Antibody Fv variants against 2-hydroxymuconate tautomerase

The target was a bacterial 2-hydroxymuconate tautomerase.

Target sequence: MPVIICECKVGIEASVKAELASEFTKAIREIILSPLDLISVVFHESTSENTYRSGEPTSETLLFCHIRDGRSDGAILSLAKKVSLIWSTSTGQPEDEVEVLVTQYPAKFVVRDGERLPEAPRV

Starting Fv, numbered sequentially along each chain: VH: QVQLVQSGAEVKKPGASVKVSCKAFGYTFTDYFIHWVRQAPGQGLEWVGWIMPGKGNTRYAQKFQGRVTMTRDTSISTAYMELSRLRSDDTAVYYCARQDLKKPIYLDSWGQGTMVTVSS VL: DIQMTQSPSSVSASVGDRVTIACQASQYINNKLNWYQQRPGKAPQLLIYKASTLQSGVPSRFSGSGSGTDFTLTINSLQPEDFATYYCQQGDFFPLTFGGGTKLEIK

Here is the predicted structure of the unmutated complex.
């Protein structure tokens, strides 16, 4: 962890997903100093009838950034803004159709390889 | 005042290449996608692709993949479209148009168009 | 790819008439439907975006409606400058696709 989960419309080309994953990984490393081997990006593609905004079907994108706690509010805001921009410039989807959420977890509640993760770098 | 100004008409032989320019005025060039749209004589509108001038990344309609190259020079706020291995059915007016990065997808300003004629 | 079917392909009308142009998408596009006007020898100009929002400077005699797959452009009280070709275009997913156009001619 970090993990970025992309709730998005079907039809994103494999090459665009690879670009997004690379750009997200780079942004996470640079902004919140996560080790590369802990960063995951997941795409959940769905048809247009499976996403609603204001009770109406939408093709808006929801990007969920799951991170360990311990980073500053400024770093978190910078990451969220960068994730929105990366999505938009790679896919062509305008940012007013992109929403980014950041959820924080105590490192002691995250397990990888059977072990708790260490505390995140302070930024 | 927002304006997109394109290069002049071109006459080409089959097998040649053409490069059309689109110079942007009156707005921040890197805040907008530049799209290219063509129109054959008496026909409708056909999307060719886009470039994001900030990054330089592109997306092309599958029909043009391998024959089209879109580039830009941010220092002079100019986008370019090059189409290679021209055929007679590439004869069309080629338009550039902009899309705000932060707004819904619509083309709010268009260049005047560039007529490209491909004939033997 | 999202196919856009526009009808009629042409219409003859008189100044002062009311004209309705239909556009249908091959799949759900919410309100992501745009309308353009193209006068002979000119570039297209944006009239309406998000199905029903008029672009700045567009006369109020133009209106758009619809959501999902079925959309309509209405021109109330036609003026001489309204005789042009009209295109719908979906802005939901790439490639961007246009309707075949509706040529509005003087009767």
């Amino acid at each position: 962890m970090p993990v970025i989960i992309c709730e998005c419309k079907v039809g994103i080309e494999a090459s665009v997903k690879a670009e997004l994953a690379s750009e997200f990984t780079k942004a996470i490393r640079e902004i919140i100093l996560s080790p590369l081997d802990l960063i995951s990006v997941v795409f959940h593609e769905s048809t247009s009838e499976n996403t609603y905004r204001s009770g109406e079907p939408t093709s808006e994108t929801l990007l969920f950034c799951h991170i360990r706690d311990g980073r500053s509010d400024g770093a978190i805001l910078s990451l969220a803004k960068k994730v929105s921009l990366i999505w938009s410039t790679s896919t062509g989807q305008p940012e007013d159709e992109v929403e980014v959420l950041v959820t924080q977890y105590p490192a002691k509640f995250v397990v990888r390889d059977g072990e708790r993760l260490p505390e995140a770098p302070r930024v | 005042q927002v304006q997109l100004v394109q290069s002049g008409a071109e006459v080409k032989k089959p097998g040649a290449s053409v490069k059309v320019s689109c110079k942007a005025f009156g707005y921040t060039f890197t805040d907008y996608f530049i799209h290219w749209v063509r129109q054959a004589p008496g026909q409708g509108l056909e999307w060719v692709g886009w470039i994001m001038p900030g990054k330089g990344n592109t997306r092309y309609a599958q029909k043009f993949q391998g024959r089209v190259t879109m580039t830009r020079d941010t220092s002079i706020s100019t986008a370019y479209m090059e189409l290679s291995r021209l055929r007679s059915d590439d004869t069309a007016v080629y338009y550039c148009a902009r899309q705000d990065l932060k707004k819904p997808i619509y083309l709010d300003s268009w260049g005047q168009g560039t007529m490209v004629t491909v004939s033997s | 790819d999202i196919q856009m079917t526009q009808s009629p392909s042409s219409v003859s009308a008189s100044v002062g008439d009311r004209v309705t142009i239909a556009c249908q998408a091959s799949q759900y596009i919410n309100n992501k439907l745009n309308w353009y006007q193209q006068r002979p020898g000119k570039a297209p100009q944006l009239l309406i975006y998000k199905a029903s929002t008029l672009q700045s400077g567009v006369p109020s005699r133009f209106s758009g409606s619809g959501s999902g797959t079925d959309f309509t452009l209405t021109i109330n009280s036609l003026q001489p400058e309204d005789f042009a070709t009209y295109y719908c275009q979906q802005g939901d997913f790439f490639p961007l696709t246009f309707g075949g156009g509706t040529k509005l001619e003087i009767k």

All structures and binding effects described here were predicted by computation, not measured in the laboratory.

Round 1. Heavy I105P replaced a CDR-H3 isoleucine that rested on target P94. The substitution was predicted to be unfavorable for binding relative to the starting design, and was dropped. The variant could not be placed reliably, but proline may have constrained the loop while giving up isoleucine's nonpolar reach.

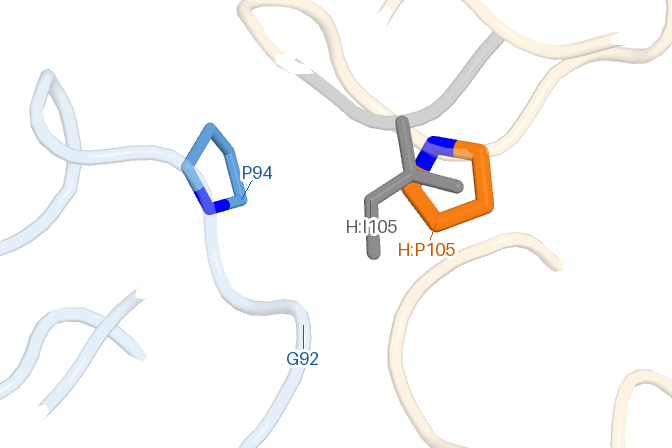
Heavy I105P beside target G92 and P94, with the old side chain in gray, the new one in orange and the target's residues in blue. The close-ups each come from a single predicted structure, whose polar contacts are dashed; the text follows the consensus of the predictions, so the two can differ.

Round 2. Heavy F33N put a small amide in CDR-H1, where the phenyl ring had covered target G92. All told, the variant was predicted to bind more weakly, so phenylalanine stayed. Its pose was uncertain. Glycine leaves the backbone exposed, and a flat ring probably covered that surface better than asparagine could.

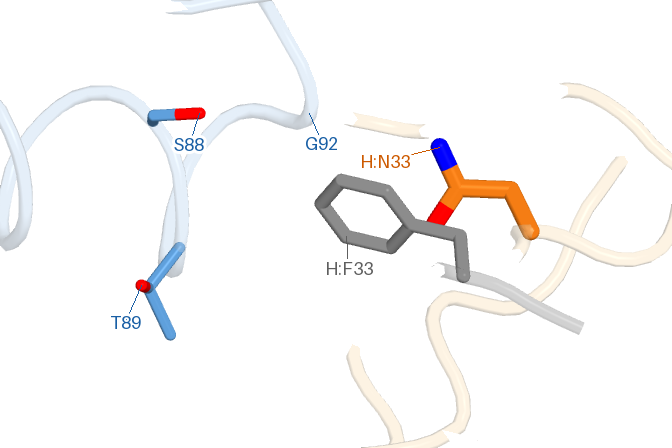
Heavy F33N with target S88, T89 and G92.

Round 3. Heavy F33H exchanged the same ring over target G92 for an imidazole. Its computed effect was to weaken binding greatly, and the starting design stood. No dependable structure emerged, but aromaticity alone seemed insufficient, perhaps because histidine is smaller and more polar than phenylalanine.

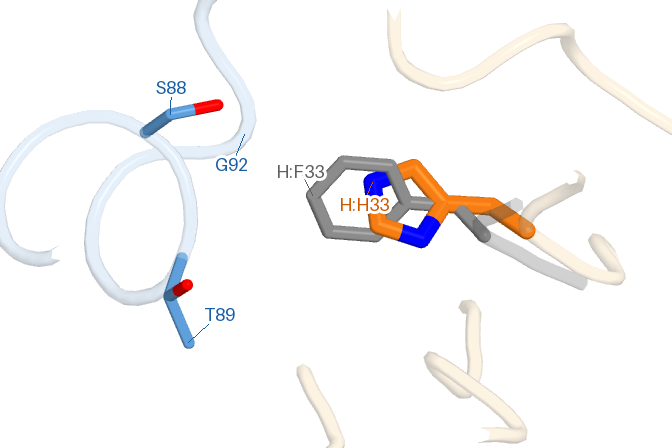
Heavy F33H with target S88, T89 and G92.

Round 4. Light F94Y added a hydroxyl to a CDR-L3 ring that also lay against target G92. This was predicted to be favorable for binding, giving a new best design so far. The tyrosine kept the packing and hydrogen-bonded to the backbone of target G92, while heavy R59 gained a hydrogen bond to the backbone of target G11. The hydroxyl likely helped by satisfying an exposed peptide group without sacrificing the ring contact.

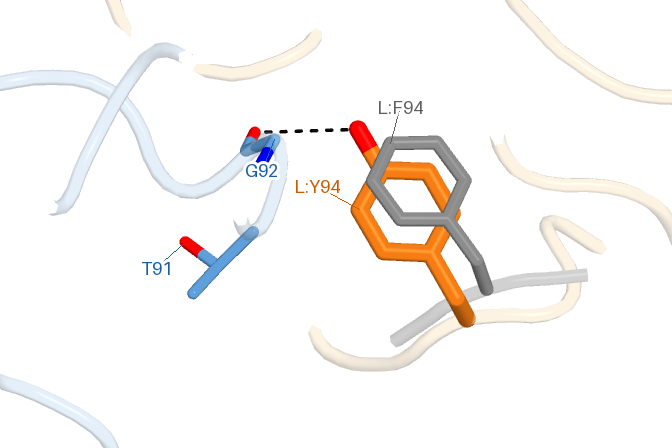
Light F94Y with target T91 and G92.

Round 5. Heavy F33D and light Y94H together changed rings that touched target G92, the tyrosine also bonding to its backbone. Overall, the variant was expected to bind far more weakly than the best design so far, and was discarded. Its contacts could not be assigned. A carboxylate near backbone carbonyls and the loss of the hydroxyl were both plausible costs, though their shares could not be separated.

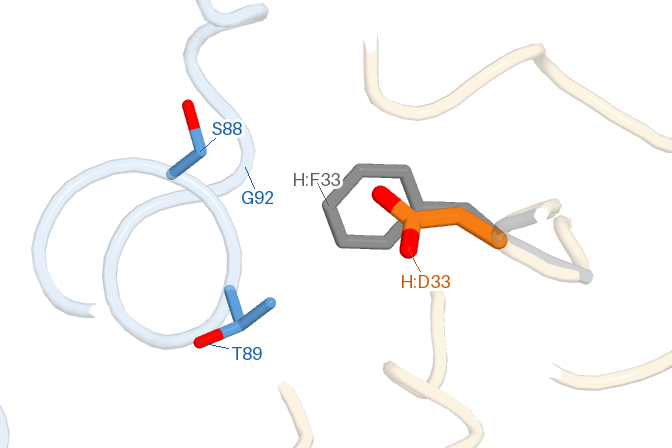
Heavy F33D, laid onto the earlier design's pose, with target S88, T89 and G92.

Round 6. Heavy N57Y replaced a CDR-H2 asparagine that hydrogen-bonded to the backbone of target T89. What this did to predicted binding was weaken it sharply, so asparagine remained. The geometry was unresolved, but the bulky phenol may have been unable to reproduce a bond made at an amide's short reach.

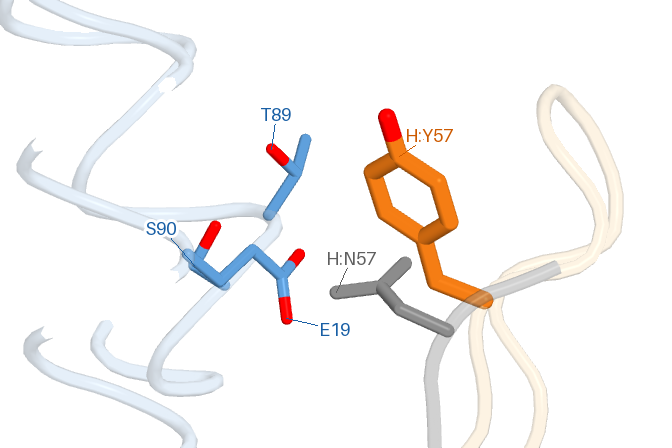
Heavy N57Y with target E19, T89 and S90.

Round 7. Heavy N57I swapped that same partner of the target T89 backbone for a branched hydrocarbon. It was computed to be strongly unfavorable for binding and was set aside, with no trustworthy model of the complex. Isoleucine's side chain cannot hydrogen-bond, and together with the tyrosine result this suggested a need for a compact polar group.

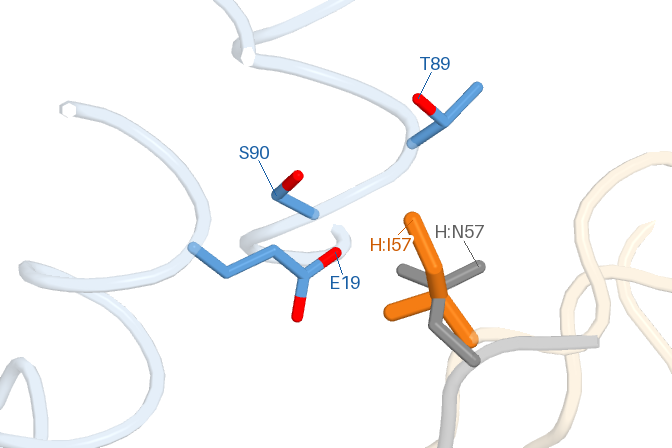
Heavy N57I, laid onto the earlier design's pose, with target E19, T89 and S90.

Round 8. Heavy L101V shortened a CDR-H3 residue whose backbone, in the best design so far, hydrogen-bonded to that of target E95. On balance, the variant was predicted to bind more strongly, and it was carried forward. Valine preserved the backbone bond and settled against target S88. Its branching close to the main chain may have supplied that packing while steadying the loop.

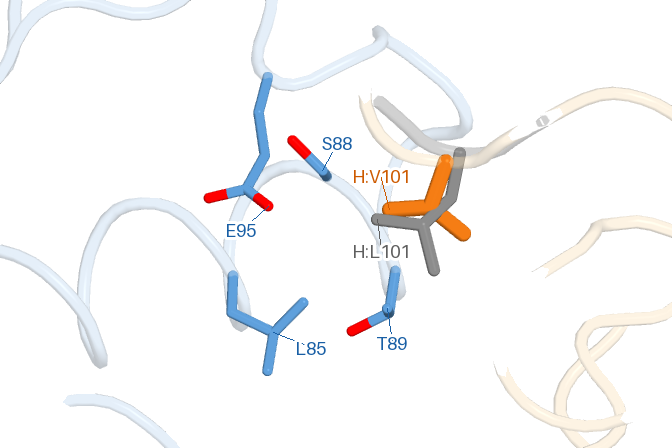
Heavy L101V with target L85, S88, T89 and E95.

Round 9. Heavy W50T removed a CDR-H2 indole that spanned target T91 and G92. The modelled effect was to weaken binding severely, and tryptophan was retained. Although the variant's placement was doubtful, threonine was presumably too small to cover this stretch of the target.

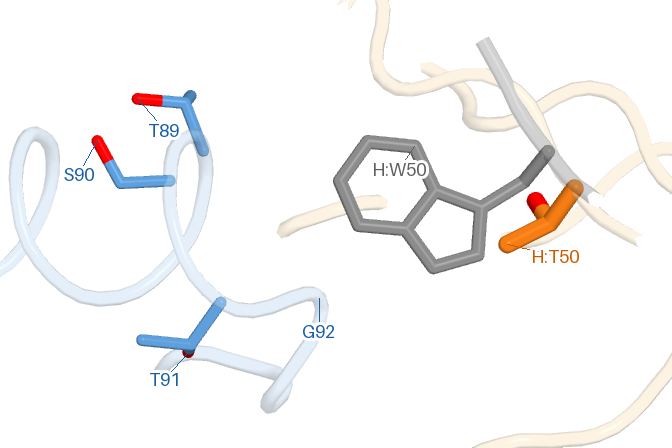
Heavy W50T with target T89, S90, T91 and G92.

Round 10. Heavy F33L came with heavy V101S. The phenylalanine by then touched target T89 and G92, and the valine met target S88 and the E95 backbone. The pair was predicted to be highly unfavorable for binding, and neither substitution was kept. There was no reliable pose to inspect. Both could have thinned the nonpolar packing, but neither could be blamed individually.

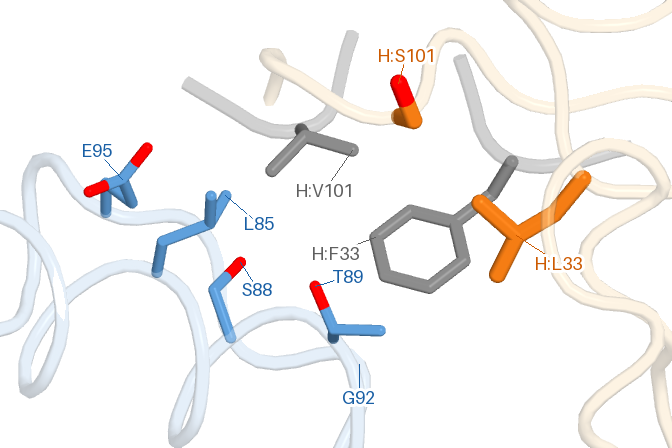
Heavy F33L and heavy V101S with target L85, S88, T89, G92 and E95.

Round 11. Light K32Y replaced a CDR-L1 lysine that hydrogen-bonded to target S59 and formed a salt bridge with target E97. All told, the variant was computed to bind much more weakly, so lysine stayed. Where the tyrosine would sit was unclear, but losing the positive charge beside the glutamate was a likely cost.

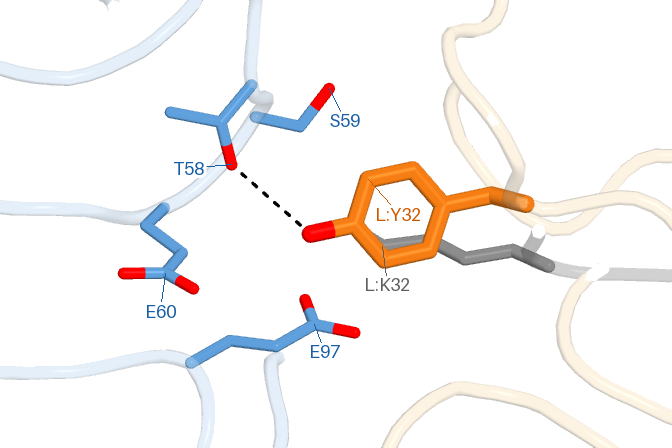
Light K32Y with target T58, S59, E60 and E97.

Round 12. Light F93Y added a hydroxyl to the CDR-L3 ring lying against target K9 and S59. Its effect was to leave predicted binding about as it was, and it was not adopted. The tyrosine still touched target K9 but no longer S59, and light D92 gained a backbone hydrogen bond to target K9. These changes may have roughly cancelled.

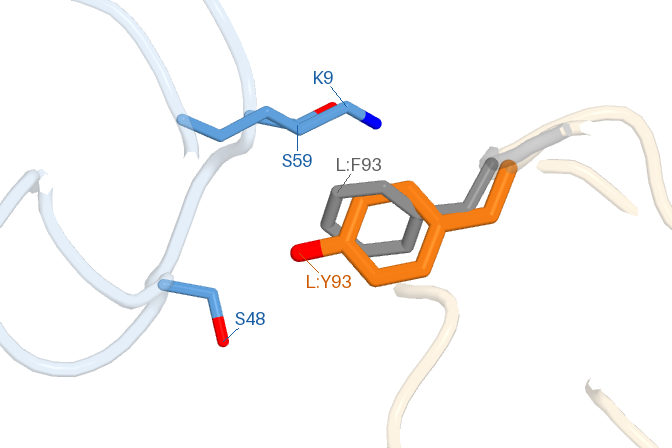
Light F93Y with target K9, S48 and S59.

Round 13. Heavy I105W enlarged the residue resting on target P94. The substitution was predicted to be very unfavorable for binding and was dropped. The tryptophan contacted target G92 and P94 and hydrogen-bonded to the G92 backbone. However, light Y94 lost its bond and packing to that glycine, and light K32 lost its bond to target S59. The indole apparently made its contacts by crowding out more useful ones.

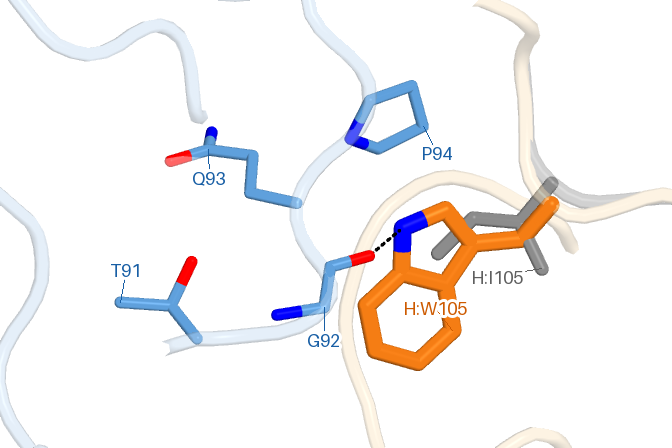
Heavy I105W with target T91, G92, Q93 and P94.

Round 14. Heavy Q99W and heavy V101F brought aromatic rings into CDR-H3. The glutamine had only grazed target P94, while the valine touched target S88 and bonded to the E95 backbone. Taken as a whole, the variant was predicted to bind more strongly and became the best design so far. Heavy W99 lay over target G92 and P94, and heavy F101 reached target L85, T89 and E95 with its backbone bond intact. The broader packing probably outweighed a lost backbone hydrogen bond between heavy K102 and target D96, although neither substitution was tested alone.

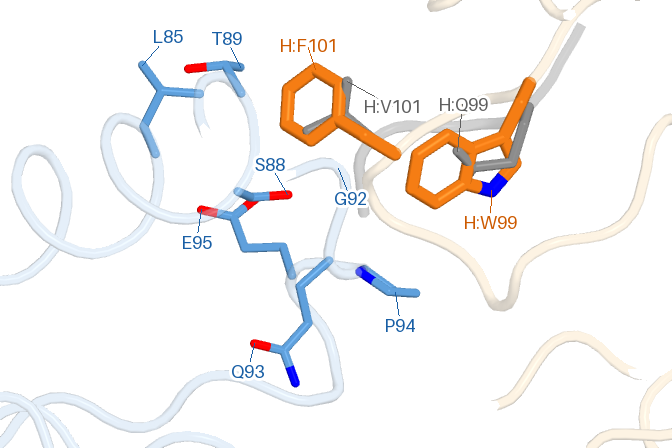
Heavy Q99W and heavy V101F with target L85, T89, G92, P94 and E95.

Round 15. Heavy M52L changed a CDR-H2 methionine lying against target T89, and light N30Q lengthened a CDR-L1 asparagine that just brushed target P57. Their joint effect was to leave computed binding essentially unchanged, so neither was carried forward. Leucine kept the contact with target T89, while glutamine packed against target P57 and T58 and hydrogen-bonded to T58 and S59. The contacts did not explain why no gain followed.

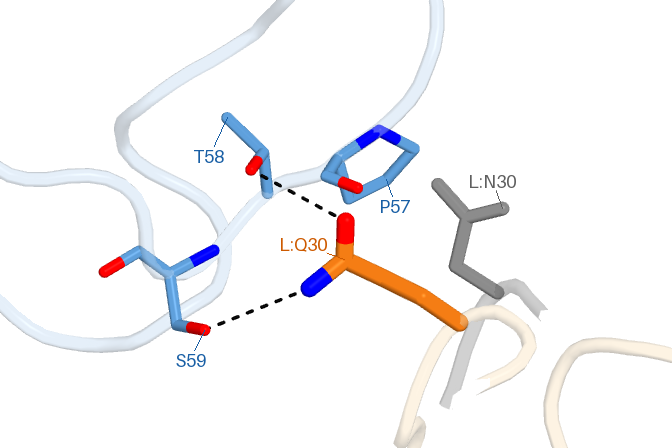
Light N30Q with target P57, T58 and S59.

The best design overall came from round 14. It differed from the start by light F94Y, heavy Q99W and heavy L101F, and was predicted to bind far better, with a confidently modelled interface.

Final sequence: VH: QVQLVQSGAEVKKPGASVKVSCKAFGYTFTDYFIHWVRQAPGQGLEWVGWIMPGKGNTRYAQKFQGRVTMTRDTSISTAYMELSRLRSDDTAVYYCARWDFKKPIYLDSWGQGTMVTVSS VL: DIQMTQSPSSVSASVGDRVTIACQASQYINNKLNWYQQRPGKAPQLLIYKASTLQSGVPSRFSGSGSGTDFTLTINSLQPEDFATYYCQQGDFYPLTFGGGTKLEIK

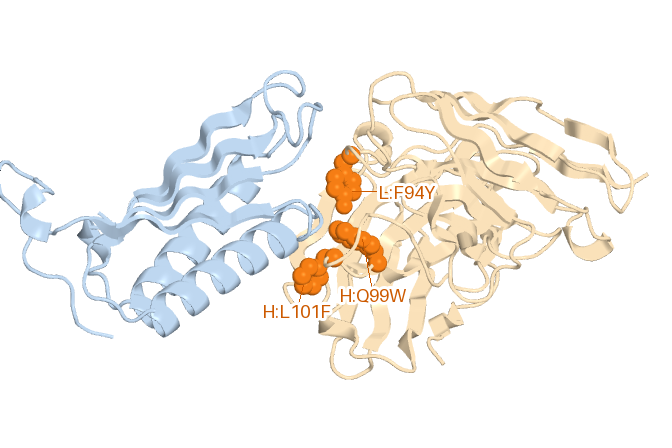
The whole final complex, with the target in pale blue, the binder in pale orange and the side chains that differ from the start as orange spheres.

Against this target, the predictions favored aromatic cover around target G92, supplied by heavy F33, heavy W50 and light Y94, whose hydroxyl also engaged the backbone. They favored heavy W99 and F101 as a pair, spreading the packing from target L85 to P94, with a moderately sized aliphatic residue at heavy 105. The preferred polar anchors were a short amide at heavy 57 for the target T89 and S90 backbone, and a lysine at light 32 for target S59 and E97. Heavy K55 formed salt bridges with target E19 and E23 in the final model, but was never varied. Conservative substitutions were tolerated at light 93 and, together, at heavy 52 and light 30. The predictions argued against smaller or more polar residues at heavy 33 and 50, tyrosine or isoleucine at heavy 57, trading the light 32 charge for a ring, and proline or tryptophan at heavy 105. Added bulk appeared useful only where it left the neighboring side-chain anchors in place.